Biochemist: The target is an ATP-binding protein from unclassified Caldilineaceae: MSTTRSIHIDLGAPELPRLAAAVEEMAEIEGWMPDLAFQIQLALDEIGDNLVEHRAQAQSTYMKVTLDSQDQAVTVEVVDDGIAFDPTADAPAADVTSALEDRPIGGLGLHLIRTLMNKVDYRREGGRNILTLVKHRTP

The starting design is this minibinder: MTEEEARELAFRLIERMARGGSYDFLDDFFDDPADKARFIGDAKLYVQLLRIAENSKSPKDRDKWYEAARIVMDIISDFLVEVAERKRRAQ

How does it sit?

Structural biologist: Mostly on its third and fourth helices. In helix 3, Leu45 and Leu49 meet a nonpolar patch formed by target Leu108, His111, Leu112 and Thr115, while Lys44, Gln48 and Arg51 hydrogen-bond to the target loop around Leu100. Helix 4 lies against target Phe38 and Leu42, with its Arg70 pairing with target Asp35. All structures and binding outcomes here are computed, not measured.

Biochemist: The first candidate makes two changes, I52V and E67L.

Structural biologist: The modelled interaction gets stronger, so this becomes the running best. In helix 4, Leu67 keeps the contact Glu67 had with target Phe38 without putting a negative charge beside target Asp35. That relief is a plausible cause, though not isolated. Position 52 only grazes the target either way.

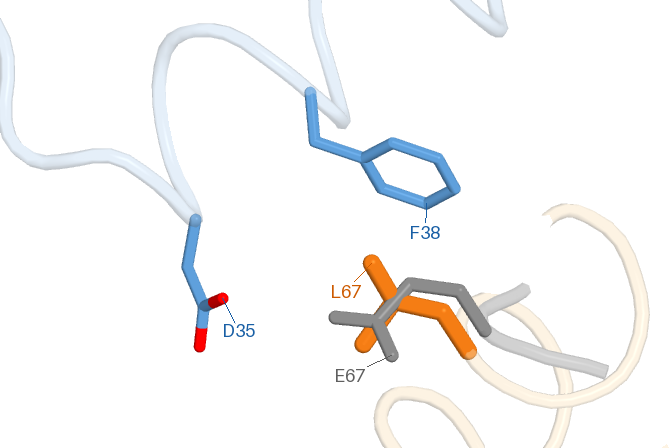
E67L beside target Asp35 and Phe38, with the old side chain gray, the new one orange and target residues blue. The close-ups each come from a single predicted structure, whose polar contacts are dashed; the description keeps to bonds found in a majority of the models.

Biochemist: What about L45F with R51Q?

Structural biologist: They are expected to hurt badly, and no reliable pose emerges. Leu45 sat against target His111, Leu112 and Thr115, and Arg51 bonded to the backbone of target Arg103. Either loss could matter.

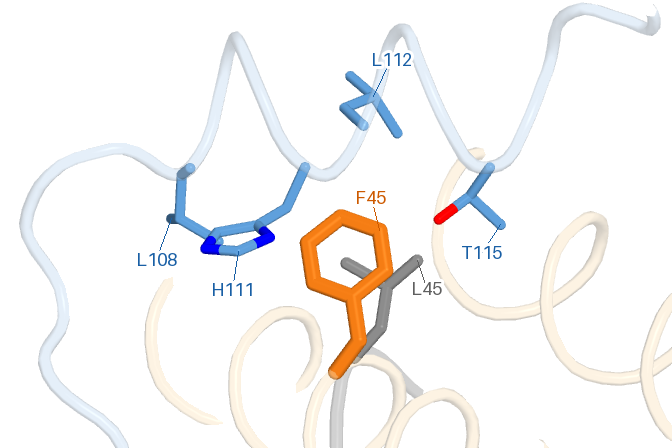
L45F with target Leu108, His111, Leu112 and Thr115.

Biochemist: And L45F paired with K64Y?

Structural biologist: The modelled interaction gets far weaker, again without a dependable pose. Lys64 rested on target Phe38, but the shared change is Phe45, whose rigid ring may fit poorly where leucine sat.

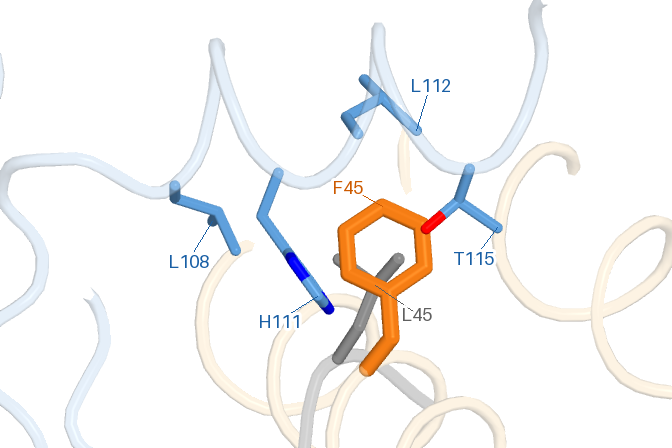
L45F among target Leu108, His111, Leu112 and Thr115.

Biochemist: Next come F11M and L67N.

Structural biologist: These are expected to help, and both carry forward. Position 11, in helix 1, has no lasting target contact before or after, and Asn67 touches target Phe38 as leucine did. The contacts don't explain the gain, but position 67 apparently needn't be hydrophobic.

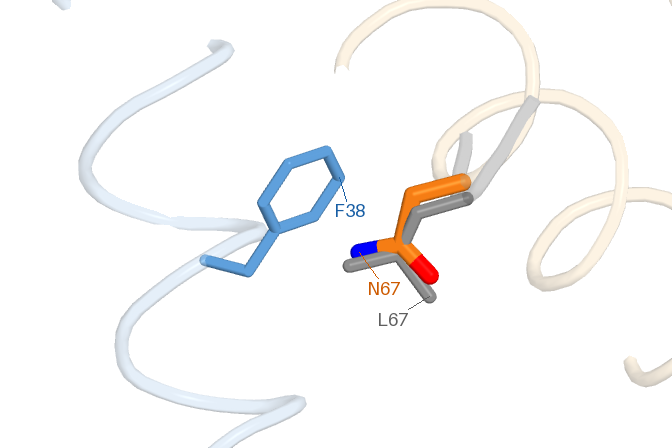
L67N next to target Phe38.

Biochemist: How does L45F fare with I75Q?

Structural biologist: The modelled interaction is much weaker. Phe45 keeps leucine's partners and adds target Leu108, so more contact need not mean a better fit. In helix 4, Gln75 trades isoleucine's packing on target Thr115 and Leu116 for a hydrogen bond to the Thr115 backbone, probably a poor exchange on a largely nonpolar surface.

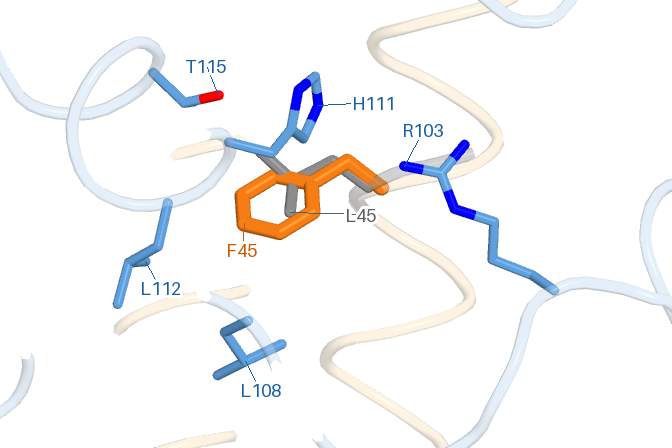
L45F with target Arg103, Leu108, His111, Leu112 and Thr115.

Biochemist: Take K44M, W65L and V72I together.

Structural biologist: That set is expected to hurt. Met44 cannot make lysine's hydrogen bonds to target Asp95 and Ser98, and just brushes target Val96. Leu65 touches target Ile105, whereas tryptophan covered target Leu42 and Leu108. Ile72 settles against target Thr115 and binder Lys64 gains a salt bridge to target Asp45, but these apparently don't compensate.

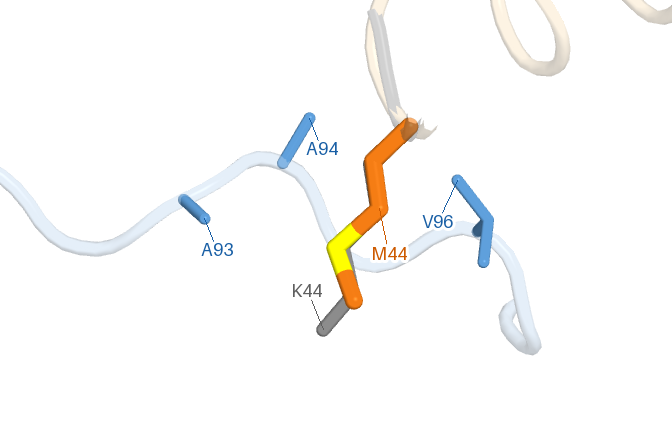
K44M near target Ala93, Ala94 and Val96, with the old binder laid onto the new pose.

Biochemist: What do K44P, L45N and I75K do?

Structural biologist: They weaken the modelled interaction sharply. Pro44 touches the target loop but loses lysine's hydrogen bonds, and proline can strain a helix. Asn45 replaces leucine's packing with a hydrogen bond to target Thr115. Lys75 keeps isoleucine's partners but brings a positive charge near target Lys135. Any of these could contribute.

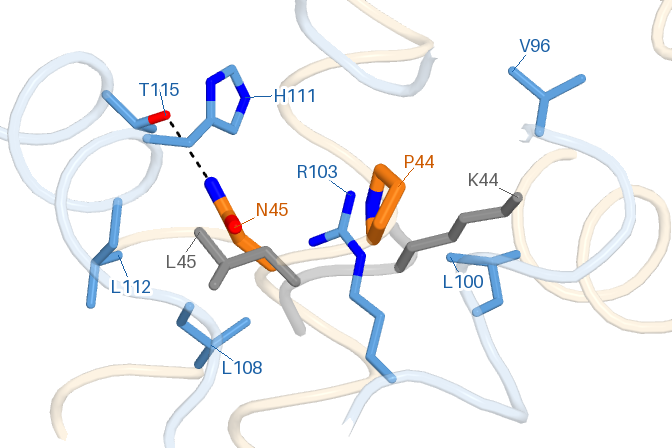
K44P and L45N with target Val96, Leu100, Arg103, Leu108, His111, Leu112 and Thr115.

Biochemist: Now R51F and R70K.

Structural biologist: The pair is expected to hurt considerably. Arg51 donated hydrogen bonds to the backbone of target Leu100, Glu101 and Arg103, which a phenyl ring cannot do. Lys70 keeps the charge but loses the salt bridge to target Asp35, perhaps for lack of arginine's reach.

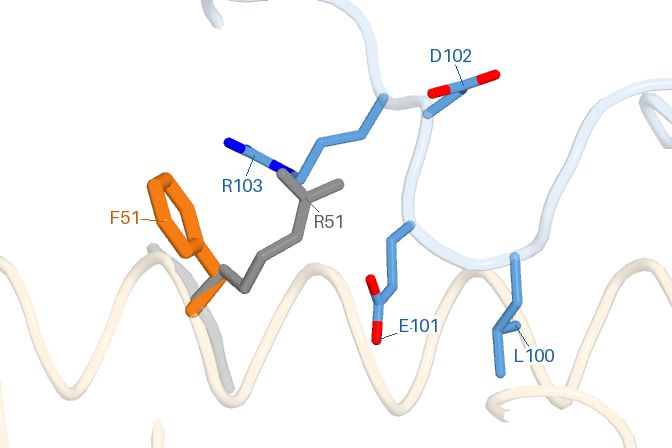
R51F beside target Leu100, Glu101, Asp102 and Arg103.

Biochemist: And I40W with R51A?

Structural biologist: The modelled interaction gets weaker. In helix 3, Ile40 lay against target Val96, while tryptophan, for all its size, finds no stable partner. Ala51 also gives up arginine's bonds to the loop, so two holds on that loop go at once.

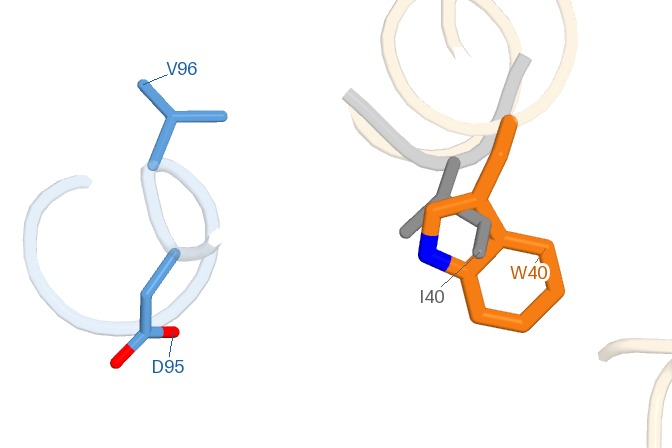
I40W near target Asp95 and Val96.

Biochemist: The next candidate combines L49F, R51M and R70A.

Structural biologist: It is expected to hurt severely, and the binder cannot be placed with confidence. Leu49 touched target Leu108, and neither methionine nor alanine can reproduce the arginines' polar contacts. I can't divide the blame.

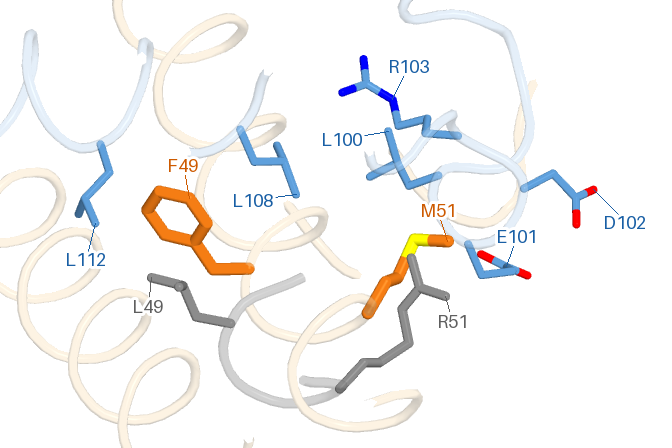
R51M and L49F with target Leu100, Glu101, Asp102, Arg103, Leu108 and Leu112.

Biochemist: What happens with Q48I and L49F?

Structural biologist: The modelled interaction becomes far weaker. Ile48 keeps target Leu108 but loses glutamine's contacts with target Arg103 and Pro104, while Phe49 moves from target Leu108 to Leu112. The pose shifts, and binder Met17 and Tyr23 lose their contacts with the loop. The reshaped side chains may be pushing the binder out of register.

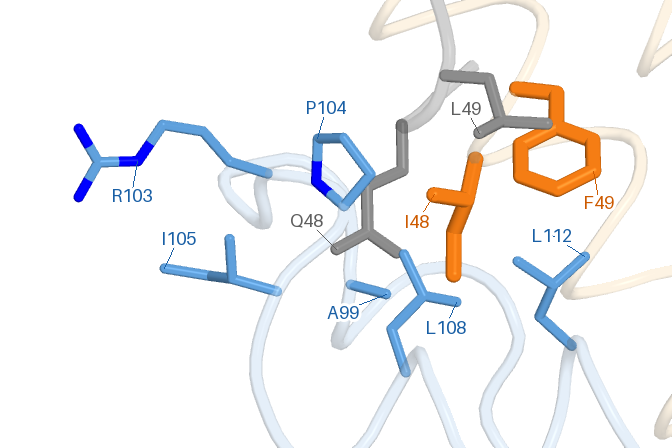
Q48I and L49F with target Ala99, Arg103, Pro104, Ile105, Leu108 and Leu112.

Biochemist: Consider L45S and A68I.

Structural biologist: A large weakening of the modelled interaction, with no trustworthy pose. Serine is probably too small and polar to replace Leu45. Ala68, in helix 4, sat against target Phe38, where a branched side chain may not fit.

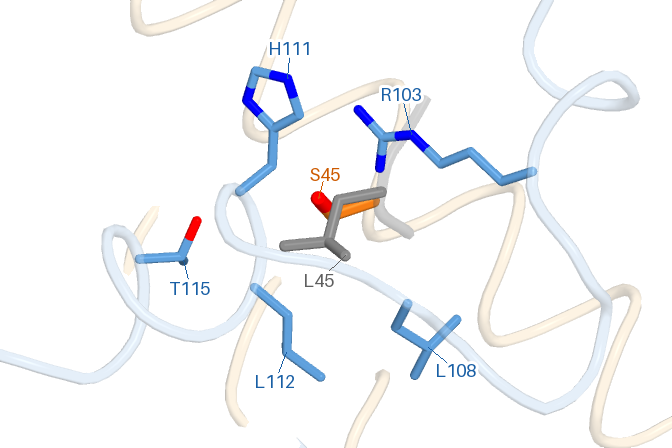
L45S with target Arg103, Leu108, His111, Leu112 and Thr115.

Biochemist: How about M17F and A68H?

Structural biologist: They are expected to hurt greatly, and the pose is again unresolved. Met17, in helix 1, touched target Leu100, and Ala68 touched target Phe38. Both become rigid rings, so crowding is plausible at either site.

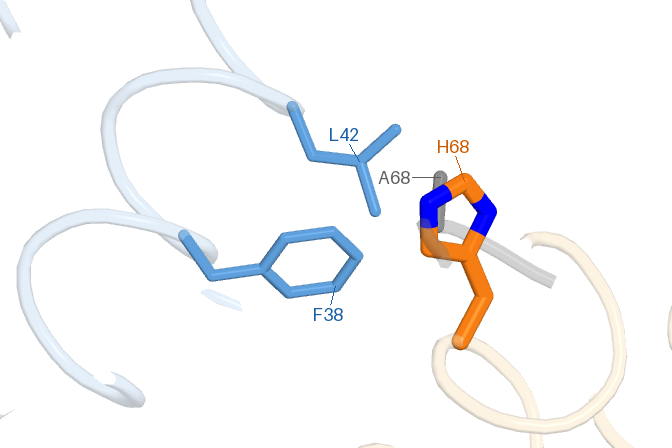
A68H beside target Phe38 and Leu42.

Biochemist: Then V47A with R70E?

Structural biologist: The modelled interaction weakens a great deal. In helix 3, Ala47 no longer reaches target Leu100 as valine did. Glu70 loses the salt bridge to target Asp35, whose charge it now shares. Both losses probably count.

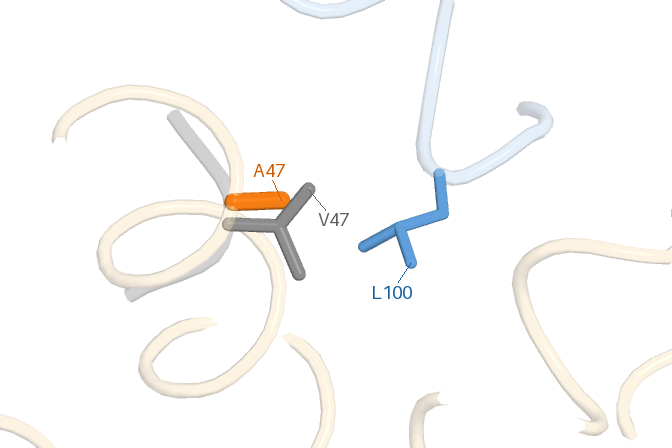
V47A near target Leu100.

Biochemist: What of K44S, Q48D and D74E?

Structural biologist: Together they are expected to help, giving a new running best. Ser44 hydrogen-bonds to target Arg103 in place of lysine's bonds to target Asp95 and Ser98. Asp48 keeps only target Leu108, and Glu74 still sits near the like charge of target Asp35. Elsewhere, binder Gly41 bonds through its backbone to target His111 and Leu49 gains target Leu112, while Arg51 releases target Glu101. Helix 3 may be seated better, but no single change can be credited.

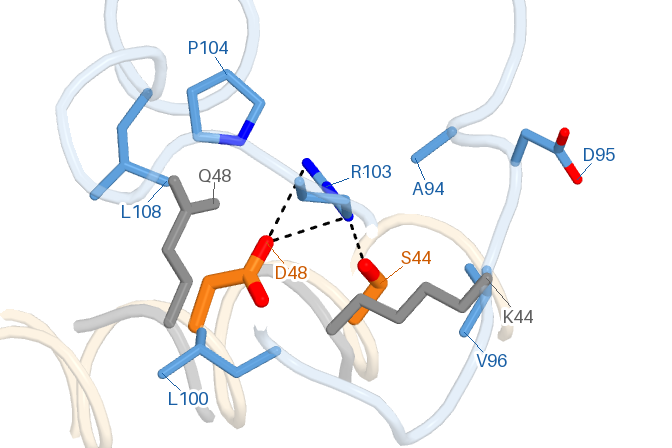
K44S and Q48D with target Ala94, Asp95, Val96, Leu100, Arg103, Pro104 and Leu108.

Biochemist: From there, G20R and I71N?

Structural biologist: The modelled interaction gets weaker. Arg20, in a binder loop, adds a backbone-to-backbone bond with target Ala99 that glycine lacked. In helix 4, Asn71 keeps target Phe38 and Gln39 and hydrogen-bonds to the latter, but loses isoleucine's contact with target Asp35. Nonpolar bulk may be worth more there, though losing glycine's flexibility could also matter.

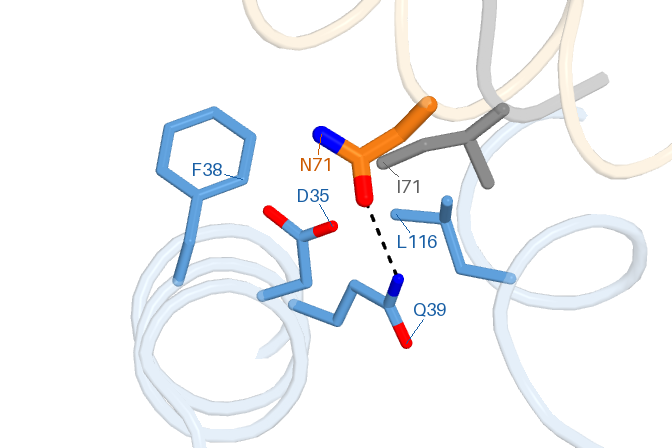
I71N with target Asp35, Phe38, Gln39 and Leu116.

Biochemist: And L45S, R51M and A68Y?

Structural biologist: That combination is expected to hurt heavily and yields no convincing pose. Arg51 now only skims target Leu100, so I suspect the shrinking of Leu45 and the large ring introduced against target Phe38.

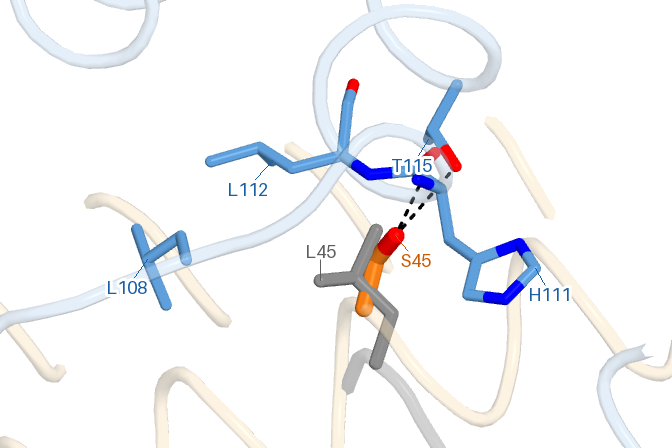
L45S among target Leu108, His111, Leu112 and Thr115.

Biochemist: What about R51Y with A68G?

Structural biologist: The modelled interaction is far weaker. Tyr51 gains packing on target Ile105, but Gly68 hardly touches target Phe38 or Leu42. Removing alanine's methyl may leave a gap and loosen the helix, although the tyrosine could share the blame.

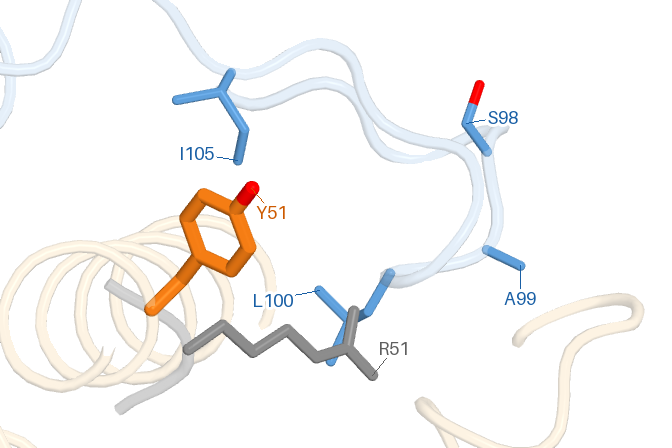
R51Y with target Ser98, Ala99, Leu100 and Ile105.

Biochemist: And A18E, S44K and D48Q?

Structural biologist: The modelled interaction is essentially unchanged, so the running best stays. Position 18, in helix 1, makes no lasting contact either way. Lys44 swaps serine's bond to target Arg103 for contacts with target Val96 and Leu100, Gln48 only grazes target Arg103 and Leu108, and binder Gly41 loses its bond to target His111. Restoring these two original residues costs little here, which cautions against crediting Ser44 and Asp48 for the earlier gain.

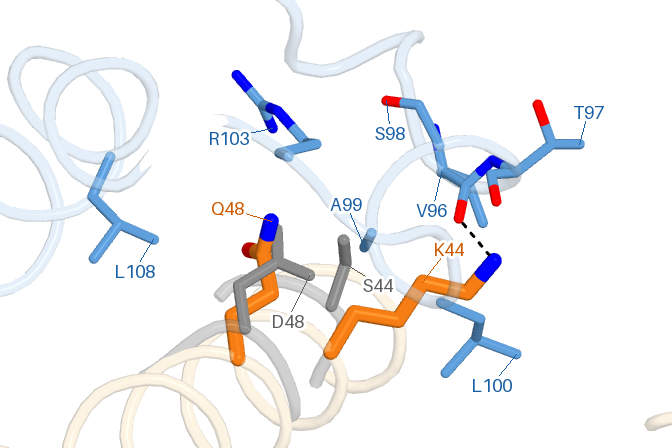
S44K and D48Q with target Val96, Thr97, Ser98, Ala99, Leu100, Arg103 and Leu108.

Biochemist: Which design comes out best overall?

Structural biologist: The one carrying F11M, K44S, Q48D, I52V, E67N and D74E. Its interface is confidently modelled, and its predicted binding is far stronger than at the start: MTEEEARELAMRLIERMARGGSYDFLDDFFDDPADKARFIGDASLYVDLLRVAENSKSPKDRDKWYNAARIVMEIISDFLVEVAERKRRAQ

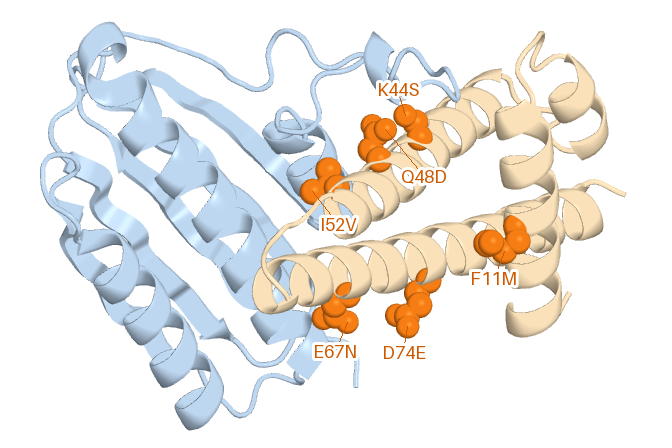
The final complex, with the target pale blue, the binder pale orange and side chains that differ from the start as orange spheres.

Biochemist: So what does this target want from a binder?

Structural biologist: The predictions favor moderately sized nonpolar side chains on its helical patch: binder Leu45 and Leu49 against target Leu108, His111, Leu112 and Thr115, and binder Ile75 against target Thr115 and Leu116. At target Phe38, they favor alanine at binder position 68, isoleucine at 71 and an uncharged residue at 67, with Arg70 pairing with target Asp35. Along the target loop, they favor keeping binder Ile40, Val47 and Arg51, while 44 and 48 accept more than one polar pairing.

Avoid aromatic rings at 45 and 49, polar replacements at 45, 71 and 75, anything larger or smaller at 68, and losing either of those arginines. Every candidate combined several changes, so these preferences are inferred, and they are firmest where the pattern recurs, as at 45, 51, 68 and 70.